The target is the cupin domain of an alphaproteobacterial protein annotated as an (S)-ureidoglycine aminohydrolase. The site lies mostly along its β-strands, with a little helix and loop, and mixes aromatic and aliphatic side chains with charged ones.

Target sequence: MSKLKFFRPSTAGIPESAAPAPDRVLEGNPQFSTWPLSEIGGVYTGIWGATPGSHRVERDGSLLEQFYLLEGEMELIEDGLPAQRFTAGDLVVIEPNFRGIWKTITPVKKVYFTKSL

The binder is a 124-residue nanobody, which at the outset cannot be placed on the target with confidence.

Starting sequence: AVQLQASGGGFVQPGGSLRLSCAASGFTFSTSVMGWFRQAPGKEREFVSYIILSFGYVYYADSVKGRFTISRDNSKNTVYLQMNSLRAEDTATYYCAKTDYRFRLLLEENYDYWGQGTQVTVSS

Modelled complex:
């Protein structure tokens, strides 16, 4: 099995589709796309995208995510705190126990890395 | 030990509704993927729905989209399948299953643990 895994937009396959569970939807009807790339040692990496809308993000006490925004504009609104707005080129870390809102303003894509600590 | 207990099946007329439950134990519920599959007599087992519990992301087979809703209650380590507008072709044994994969979640071979199933019968 090849040890090299890659994503190339021009030849990428059909993404896996998903949506937030209904109890997590706050605005719109956001739809998600995932191009998974690798799962090694409990690290999940790939490309994820979303269409405009808002959904709750409630991370457990062990899930760490780092993502790099490739396209679009979104906000993360941590409970009790002001919104933080991100655009393409931004690197973001969501630490365990995060509770808040992901608001997709324009269609987004991100490179994600997650690990359960 | 991982245990999945599916329940809530029964007999219902076309157009009716049922809610299936899958109570889970023996693993960290919130970091898993839970799926529903079904098998009608004489047919191969087919995908119905999944939920990625850590993210709350869901997906449905085309044949049930708009009629079925997958959900969960983290406090009870339980996944539900709300089935509305039931049709005769929905008659099957429904199985819940668990995996820690994030890839190719429509494929039954990627699910590591399976419940015993619960029978749903839709008949006039």
């Amino acid at each position: 099995m090849s040890k090299l895994k890659f994503f190339r937009p021009s030849t990428a396959g059909i993404p896996e589709s998903a949506a937030p569970a209904p109890d997590r939807v706050l605005e719109g009807n956001p739809q998600f796309s995932t191009w998974p790339l690798s799962e090694i040692g409990g690290v999940y990496t790939g490309i994820w995208g979303a269409t405009p809308g808002s959904h709750r993000v409630e991370r457990d006490g062990s899930l760490l995510e780092q993502f790099y925004l490739l396209e679009g504009e979104m906000e993360l609104i941590e409970d009790g705190l002001p919104a933080q707005r991100f655009t393409a080129g931004d690197l973001v870390v969501i630490e365990p126990n995060f509770r808040g809102i992901w608001k997709t303003i324009t269609p987004v894509k991100k490179v994600y890395f997650t690990k359960s600590l | 030990a991982v245990q999945l207990q599916a329940s809530g099946g029964g007999f219902v007329q076309p157009g009716g509704s049922l809610r299936l439950s899958c109570a889970a134990s023996g693993f960290t519920f919130s970091t898993s993927v839970m799926g529903w599959f079904r098998q009608a007599p004489g047919k191969e087992r087919e995908f119905v729905s999944y939920i990625i519990l850590s993210f709350g992301y869901v997906y449905y087979a085309d044949s049930v989209k708009g009629r079925f809703t997958i959900s969960r209650d983290n406090s009870k380590n339980t996944v539900y399948l709300q089935m509305n507008s039931l049709r005769a072709e929905d008659t099957a044994t429904y199985y819940c299953a668990k995996t820690d994969y994030r890839f190719r979640l429509l494929l039954e071979e990627n699910y590591d643990y399976w419940g015993q199933g619960t029978q749903v019968t839709v008949s006039s």

Every structure and binding effect here is predicted, and none is measured. Residues are numbered sequentially along each chain, not by an antibody scheme. All substitutions are in the binder, and each trial is compared with the parent sequence, the best design up to that point.

## Trial 1: Y101→L + R104→A

With Y101→L + R104→A, predicted binding suffers. CDR3 gives up an aromatic ring and a positive charge, but neither design has a reliable pose, so contacts cannot explain the drop. The starting sequence remains the parent.

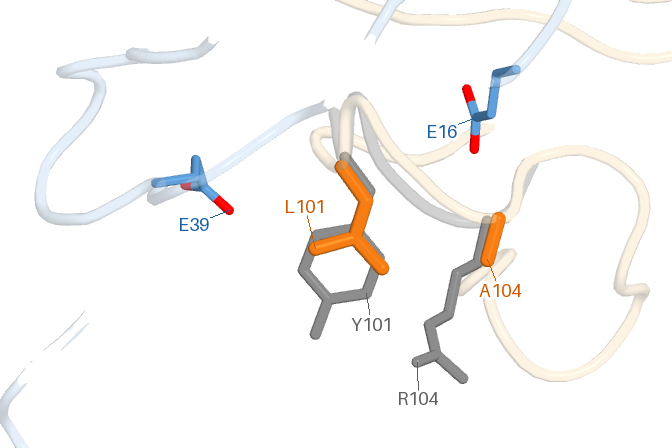
Y101→L + R104→A near target E16 and E39, with old side chains in gray, new ones in orange and target residues in blue. In every panel, a dashed line is a polar contact in that particular model; some don't hold up in repeat predictions, and the text doesn't count them.

## Trial 2: S54→L

S54→L is predicted to strongly favor complex formation. The nanobody now takes up a well-defined position, with this CDR2 leucine against target L63. Serine is small and polar, so leucine plausibly supplies a hydrophobic contact that was missing. L54 is carried forward.

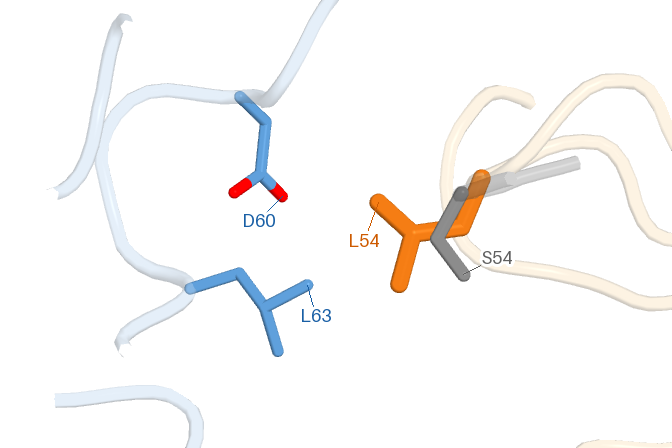
S54→L beside target D60 and L63.

## Trial 3: V58→E

For V58→E, computed affinity is sharply down. In the parent sequence, V58 of CDR2 makes a backbone-to-backbone hydrogen bond with target A19 and rests against target A21. With glutamate, no dependable pose remains, probably because a charge in this nonpolar spot upsets the backbone pairing. V58 stays.

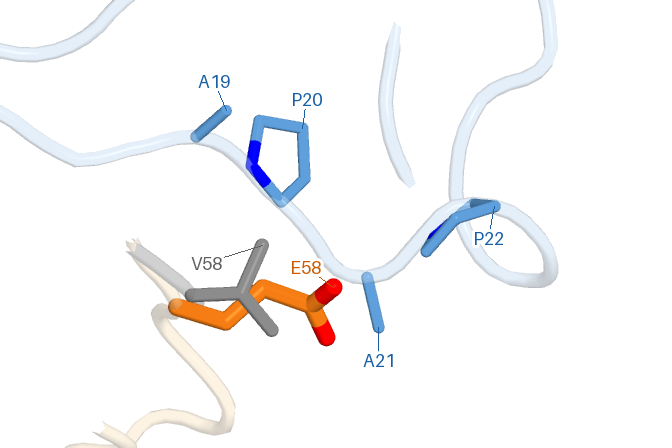
V58→E alongside target A19, P20, A21 and P22.

## Trial 4: Y57→F + Y101→R

Make Y57→F + Y101→R, and recognition of the target is expected to improve. In CDR2, ring 57 sits against target F32 and W48 with or without its hydroxyl. In CDR3, Y101 only grazes target E39, whereas R101 lies against it. A positive side chain beside an acid is an appealing explanation, though this trial cannot divide the credit. Both substitutions are kept.

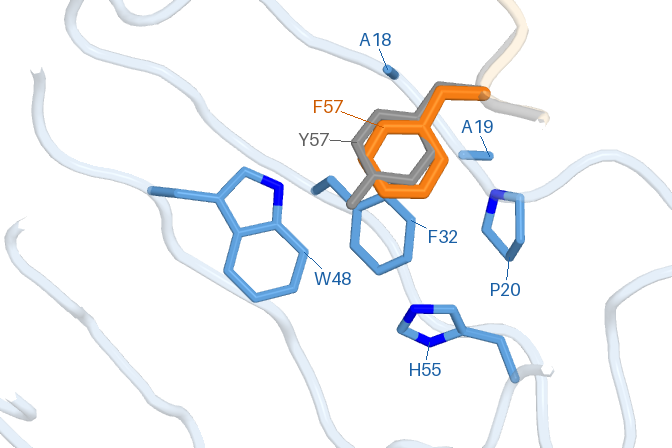
Y57→F among target P20, F32, W48 and H55.

## Trial 5: L54→P

Checked in silico, L54→P looks like a downgrade. Leucine's firm contact with target L63 gives way to a light brush with target R59 and L63. Proline is shorter and constrains the backbone, and either could matter. New contacts elsewhere, from binder T31 to target S62 and S116 and from binder T69 to target P22, do not compensate. L54 stays.

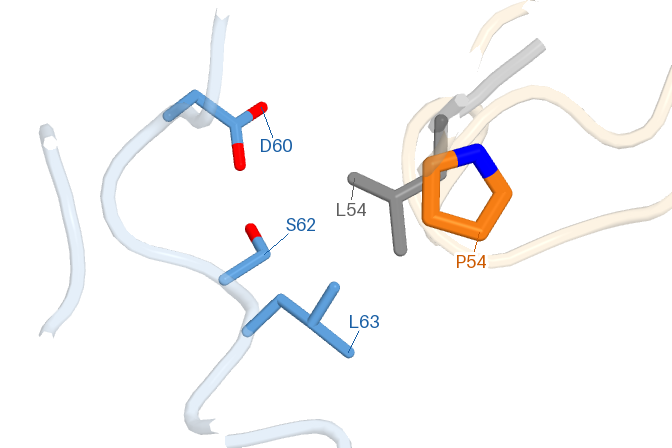
L54→P near target D60, S62 and L63.

## Trial 6: R101→G + F103→L

My read of the prediction for R101→G + F103→L: probably a large loss in affinity. G101 hardly reaches target E39, which arginine lay against. Binder F103 spans target T34, P36 and E39, while leucine misses T34. Binder R102 also loses its hydrogen bond to target T114. The smaller side chains seem to leave CDR3 less well seated, and neither is kept.

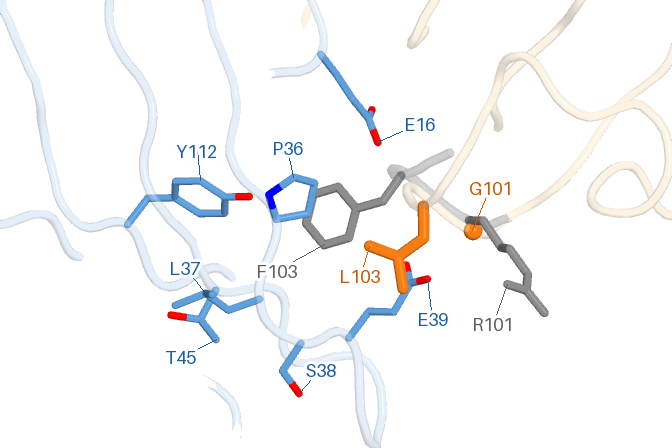
R101→G + F103→L with target P36, L37, S38, E39 and Y112.

## Trial 7: G56→D + L106→Q

With G56→D + L106→Q, modelled binding is essentially unaffected. In CDR2, D56 preserves glycine's backbone hydrogen bond with target A21 and adds contact and a salt bridge with target R24. However, binder F55 loses its backbone hydrogen bond to that arginine, so the effects may cancel. Position 106 in CDR3 has no lasting target contact in either form. The parent sequence stands.

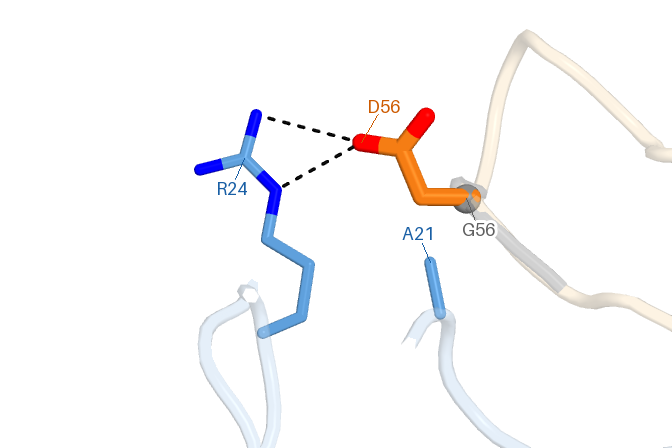
G56→D beside target A21 and R24.

## Trial 8: F55→Y + Y59→H

In the model, F55→Y + Y59→H likely favors complex formation. Both sit in CDR2. Like phenylalanine, Y55 lies against target R59 and L63 and makes a backbone hydrogen bond to target R24. H59 keeps tyrosine's contact with target S17 and adds a hydrogen bond to its backbone, while binder R102 loses its bond to target T114. The histidine's new bond may explain the gain, but neither substitution is tested alone. Both join the parent sequence.

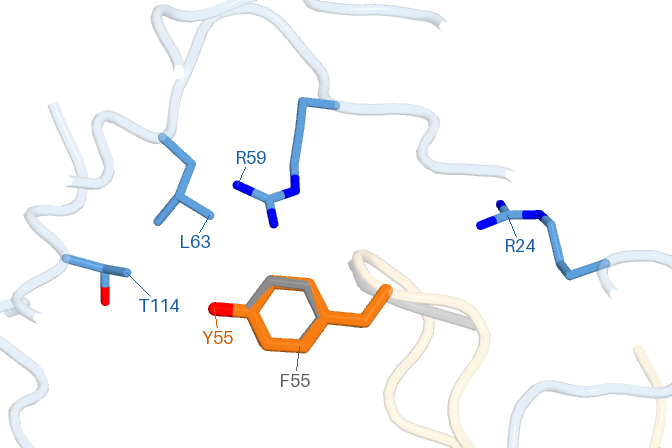
F55→Y among target R24, R59, L63 and T114.

## Trial 9: F103→R

For F103→R, predicted affinity is down. In this parent sequence, the phenyl ring covers target T34, P36, E39 and Y112. Arginine retains only P36 and E39, and a new hydrogen bond from binder S30 to target D60 does not make up the difference. Even beside an acid, broad ring contact appears more useful here than positive charge. F103 stays.

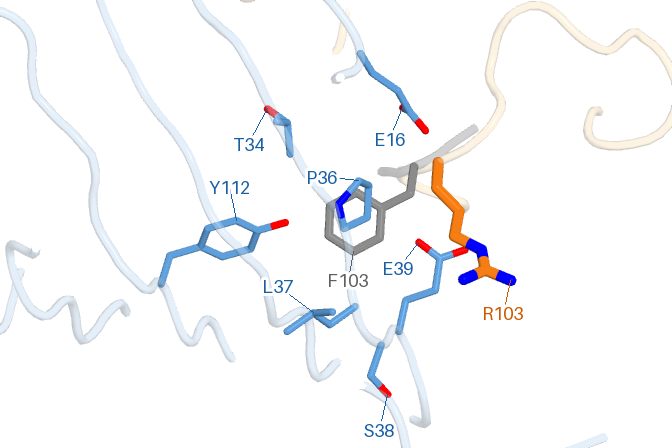
F103→R facing target T34, P36, E39 and Y112.

## Trial 10: L53→I + F57→Y

Make L53→I + F57→Y, and recognition is expected to continue much as before. In CDR2, L53 has no persistent target contact, and I53 only skims target R24. Y57 meets target F32 and W48 just as phenylalanine does. Binder S30 gains a hydrogen bond to target D60 without evident benefit, and the parent sequence is retained.

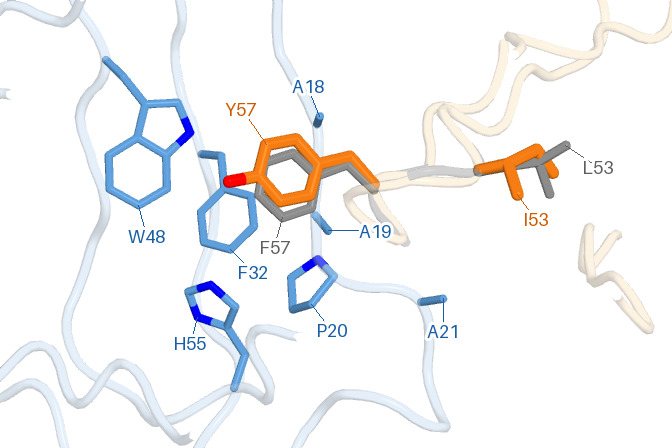
L53→I + F57→Y with target A21, F32, W48 and H55.

## Trial 11: F57→E + F103→T

By computation, F57→E + F103→T looks like a major downgrade. E57 still touches target F32 but loses W48. T103 keeps target P36 and hydrogen-bonds to E39, but gives up T34 and Y112. The backbone hydrogen bond from binder D100 to target Y44 also goes. Removing rings from both CDR2 and CDR3 probably costs too much nonpolar contact, and the pair is dropped.

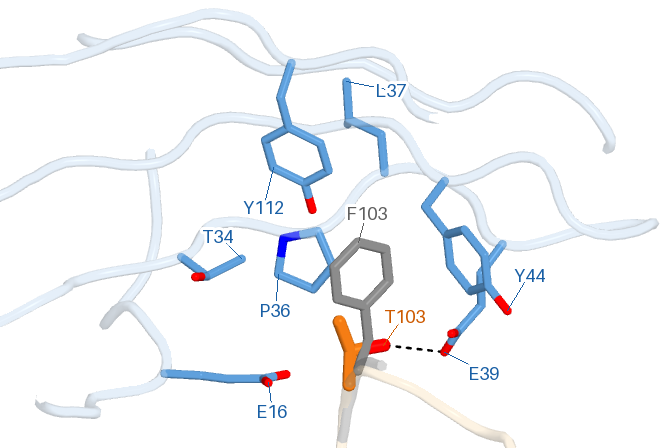
F103→T near target T34, P36, E39, Y44 and Y112.

## Trial 12: L53→I + Y55→E

My read on L53→I + Y55→E: probably no real difference in predicted affinity. I53 again brushes target R24. E55 keeps the backbone hydrogen bond to R24 but loses the ring's contacts with target R59 and L63. Binder L54 may compensate, since it now reaches target R59 and makes its own backbone bond to R24. Binder S30 also bonds to target D60. The parent sequence is unchanged.

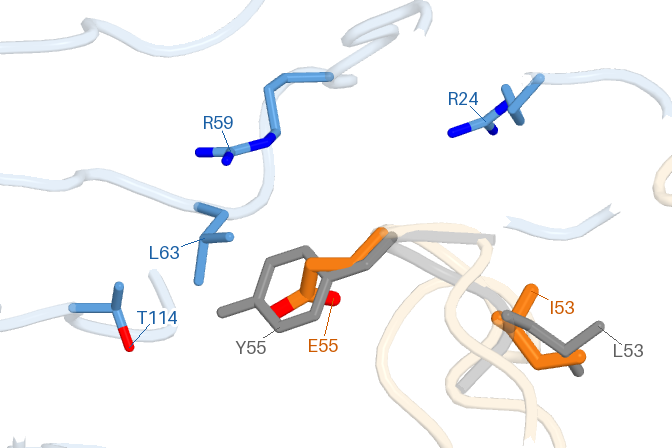
L53→I + Y55→E with target R24, R59, L63 and T114.

## Trial 13: L54→K + R102→N

With L54→K + R102→N, predicted binding suffers badly, and the contacts do little to explain it. K54 still meets target L63. In CDR3, N102 keeps arginine's backbone hydrogen bond to target E39 and its contact with target Y44. Binder Y55 even gains a hydrogen bond to target T114. A charge added beside a leucine, or removed near an acid, could be responsible. Neither substitution is kept.

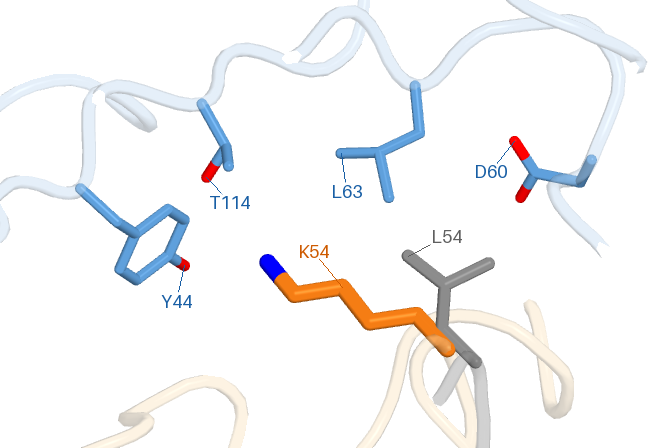
L54→K among target Y44, D60, L63 and T114.

## Trial 14: F57→Y + R101→H

F57→Y + R101→H is predicted to leave complex formation about the same. Ring 57 remains against target F32 and W48. R101 forms a salt bridge with target E39 in this parent sequence, and histidine replaces it with a hydrogen bond while staying in close contact. A polar partner for E39 may therefore be enough. The parent sequence holds.

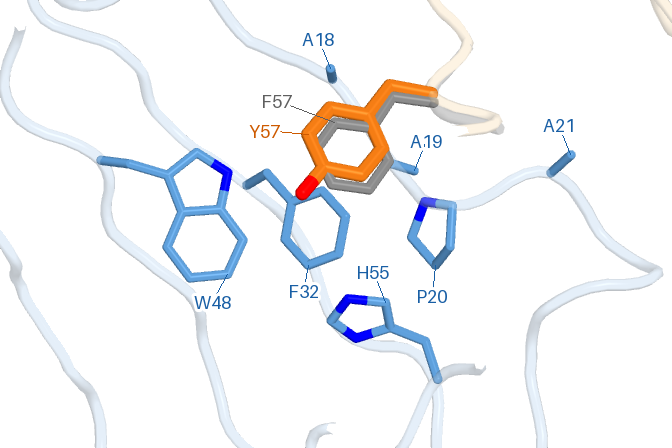
F57→Y near target P20, F32, W48 and H55.

## Trial 15: F57→Y

For F57→Y alone, computed affinity is flat. Either ring lies against target F32 and W48, so the hydroxyl seems to matter little. This points to Y101→R as the likelier source of the gain in trial 4, although the surrounding sequence has since changed. F57 stays.

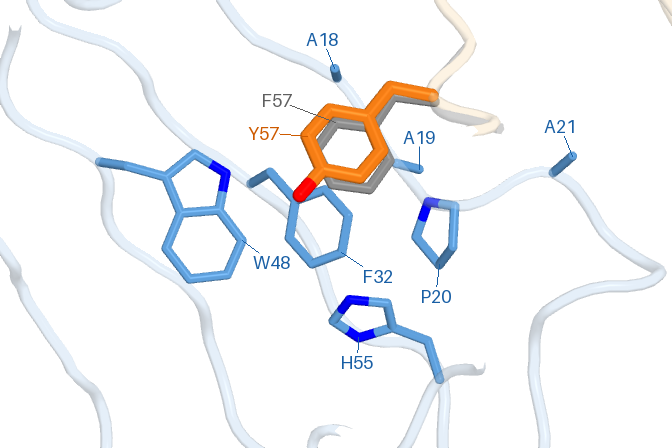
F57→Y with target A18, A19, F32 and W48.

## Trial 16: L53→I

Make L53→I by itself, and recognition is expected to be largely unaltered. Isoleucine makes glancing contact with target R24, where leucine has no steady partner, and binder S30 again bonds to target D60. An extra hydrogen bond in a model does not guarantee a better design. L53 stays.

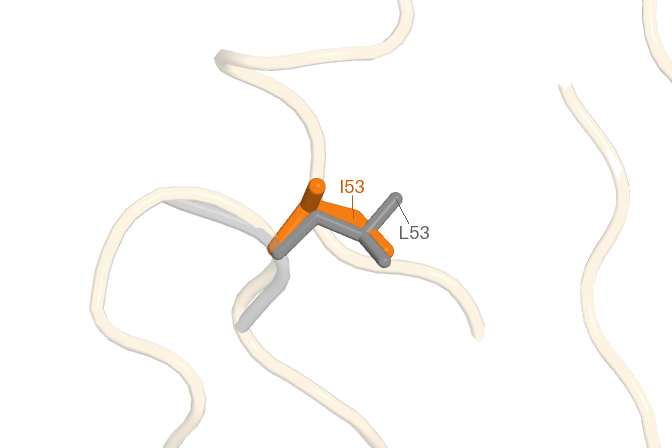
L53→I, with no target residue near enough to be drawn.

## Trial 17: F57→D + H59→Y

Checked in silico, F57→D + H59→Y looks like a step down. D57 keeps target F32 and forms a salt bridge with target R24, but loses W48. Y59 touches target S17 without histidine's hydrogen bond. Elsewhere, binder G56 gains a backbone bond to target R24, and binder R72 no longer sits close to that like charge. These gains apparently cannot offset the lost ring and S17 bond, and the parent sequence stands.

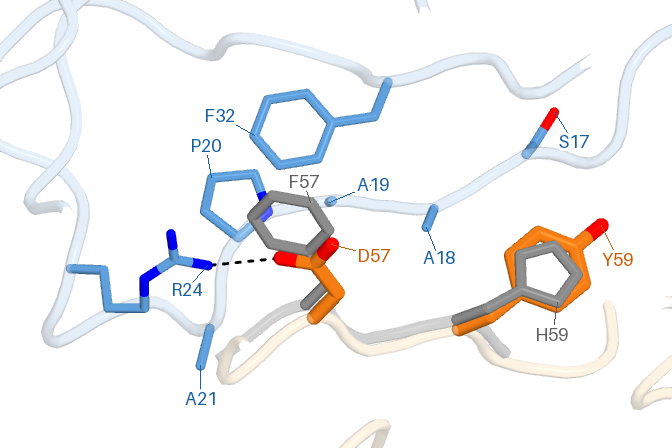
F57→D + H59→Y alongside target S17, A19, R24 and F32.

## Trial 18: F57→N + R102→I

My read on F57→N + R102→I: probably a steep loss in modelled affinity. In the parent sequence, F57 engages target F32 and W48, while R102 engages target E39 and Y44. With both replaced, the nanobody can no longer be placed reliably. Disturbing both loops at once may be the cause, though their shares cannot be separated. The pair is discarded.

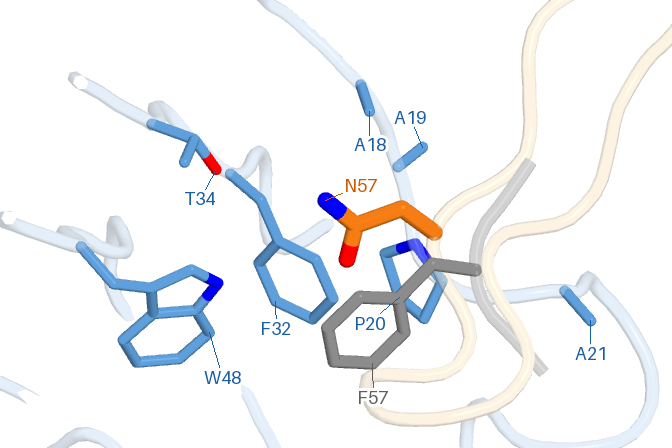
F57→N near target P20, F32, T34 and W48.

## What this target wants

The best design comes from trial 8. It carries S54→L + F55→Y + Y57→F + Y59→H + Y101→R, has a confidently modelled interface and is predicted to bind far better than the start.

Final sequence: AVQLQASGGGFVQPGGSLRLSCAASGFTFSTSVMGWFRQAPGKEREFVSYIILLYGFVHYADSVKGRFTISRDNSKNTVYLQMNSLRAEDTATYYCAKTDRRFRLLLEENYDYWGQGTQVTVSS

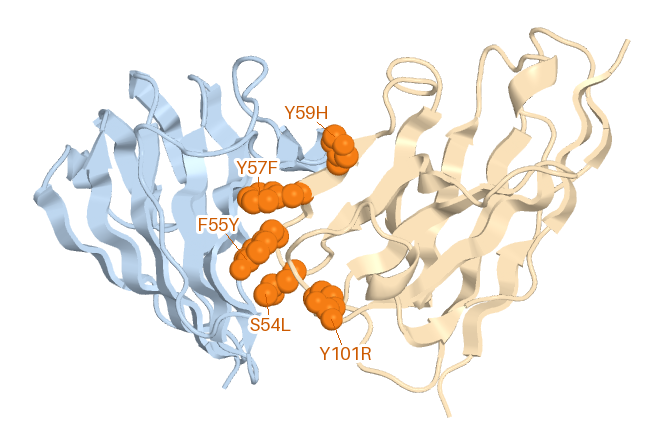
The final complex, with the target in pale blue, the binder in pale orange and side chains that differ from the start as orange spheres.

In CDR2, the predictions favor backbone pairing supported by nonpolar contact. Binder G56 and V58 bond to the backbone of target A21 and A19, leucine at 54 meets target L63, and phenylalanine or tyrosine at 57 covers target F32 and W48. Histidine at 59 offers a hydrogen bond to target S17. Positions 53, 55 and 56 tolerate the alternatives tried.

In CDR3, they favor arginine or histidine at 101 as a partner for target E39, and phenylalanine at 103 across target T34, P36 and Y112. Binder R102, against target Y44, is safest left alone, although it is only ever replaced alongside another residue.

The predictions argue against serine or proline at 54, glutamate at 58 and arginine at 103. Paired substitutions also cast doubt on lysine at 54, acidic or small polar residues at 57, glycine at 101 and smaller side chains at 103. Above all, they favor keeping the hydrophobic contacts at 54, 57, 58 and 103 over trading them for extra polar bonds.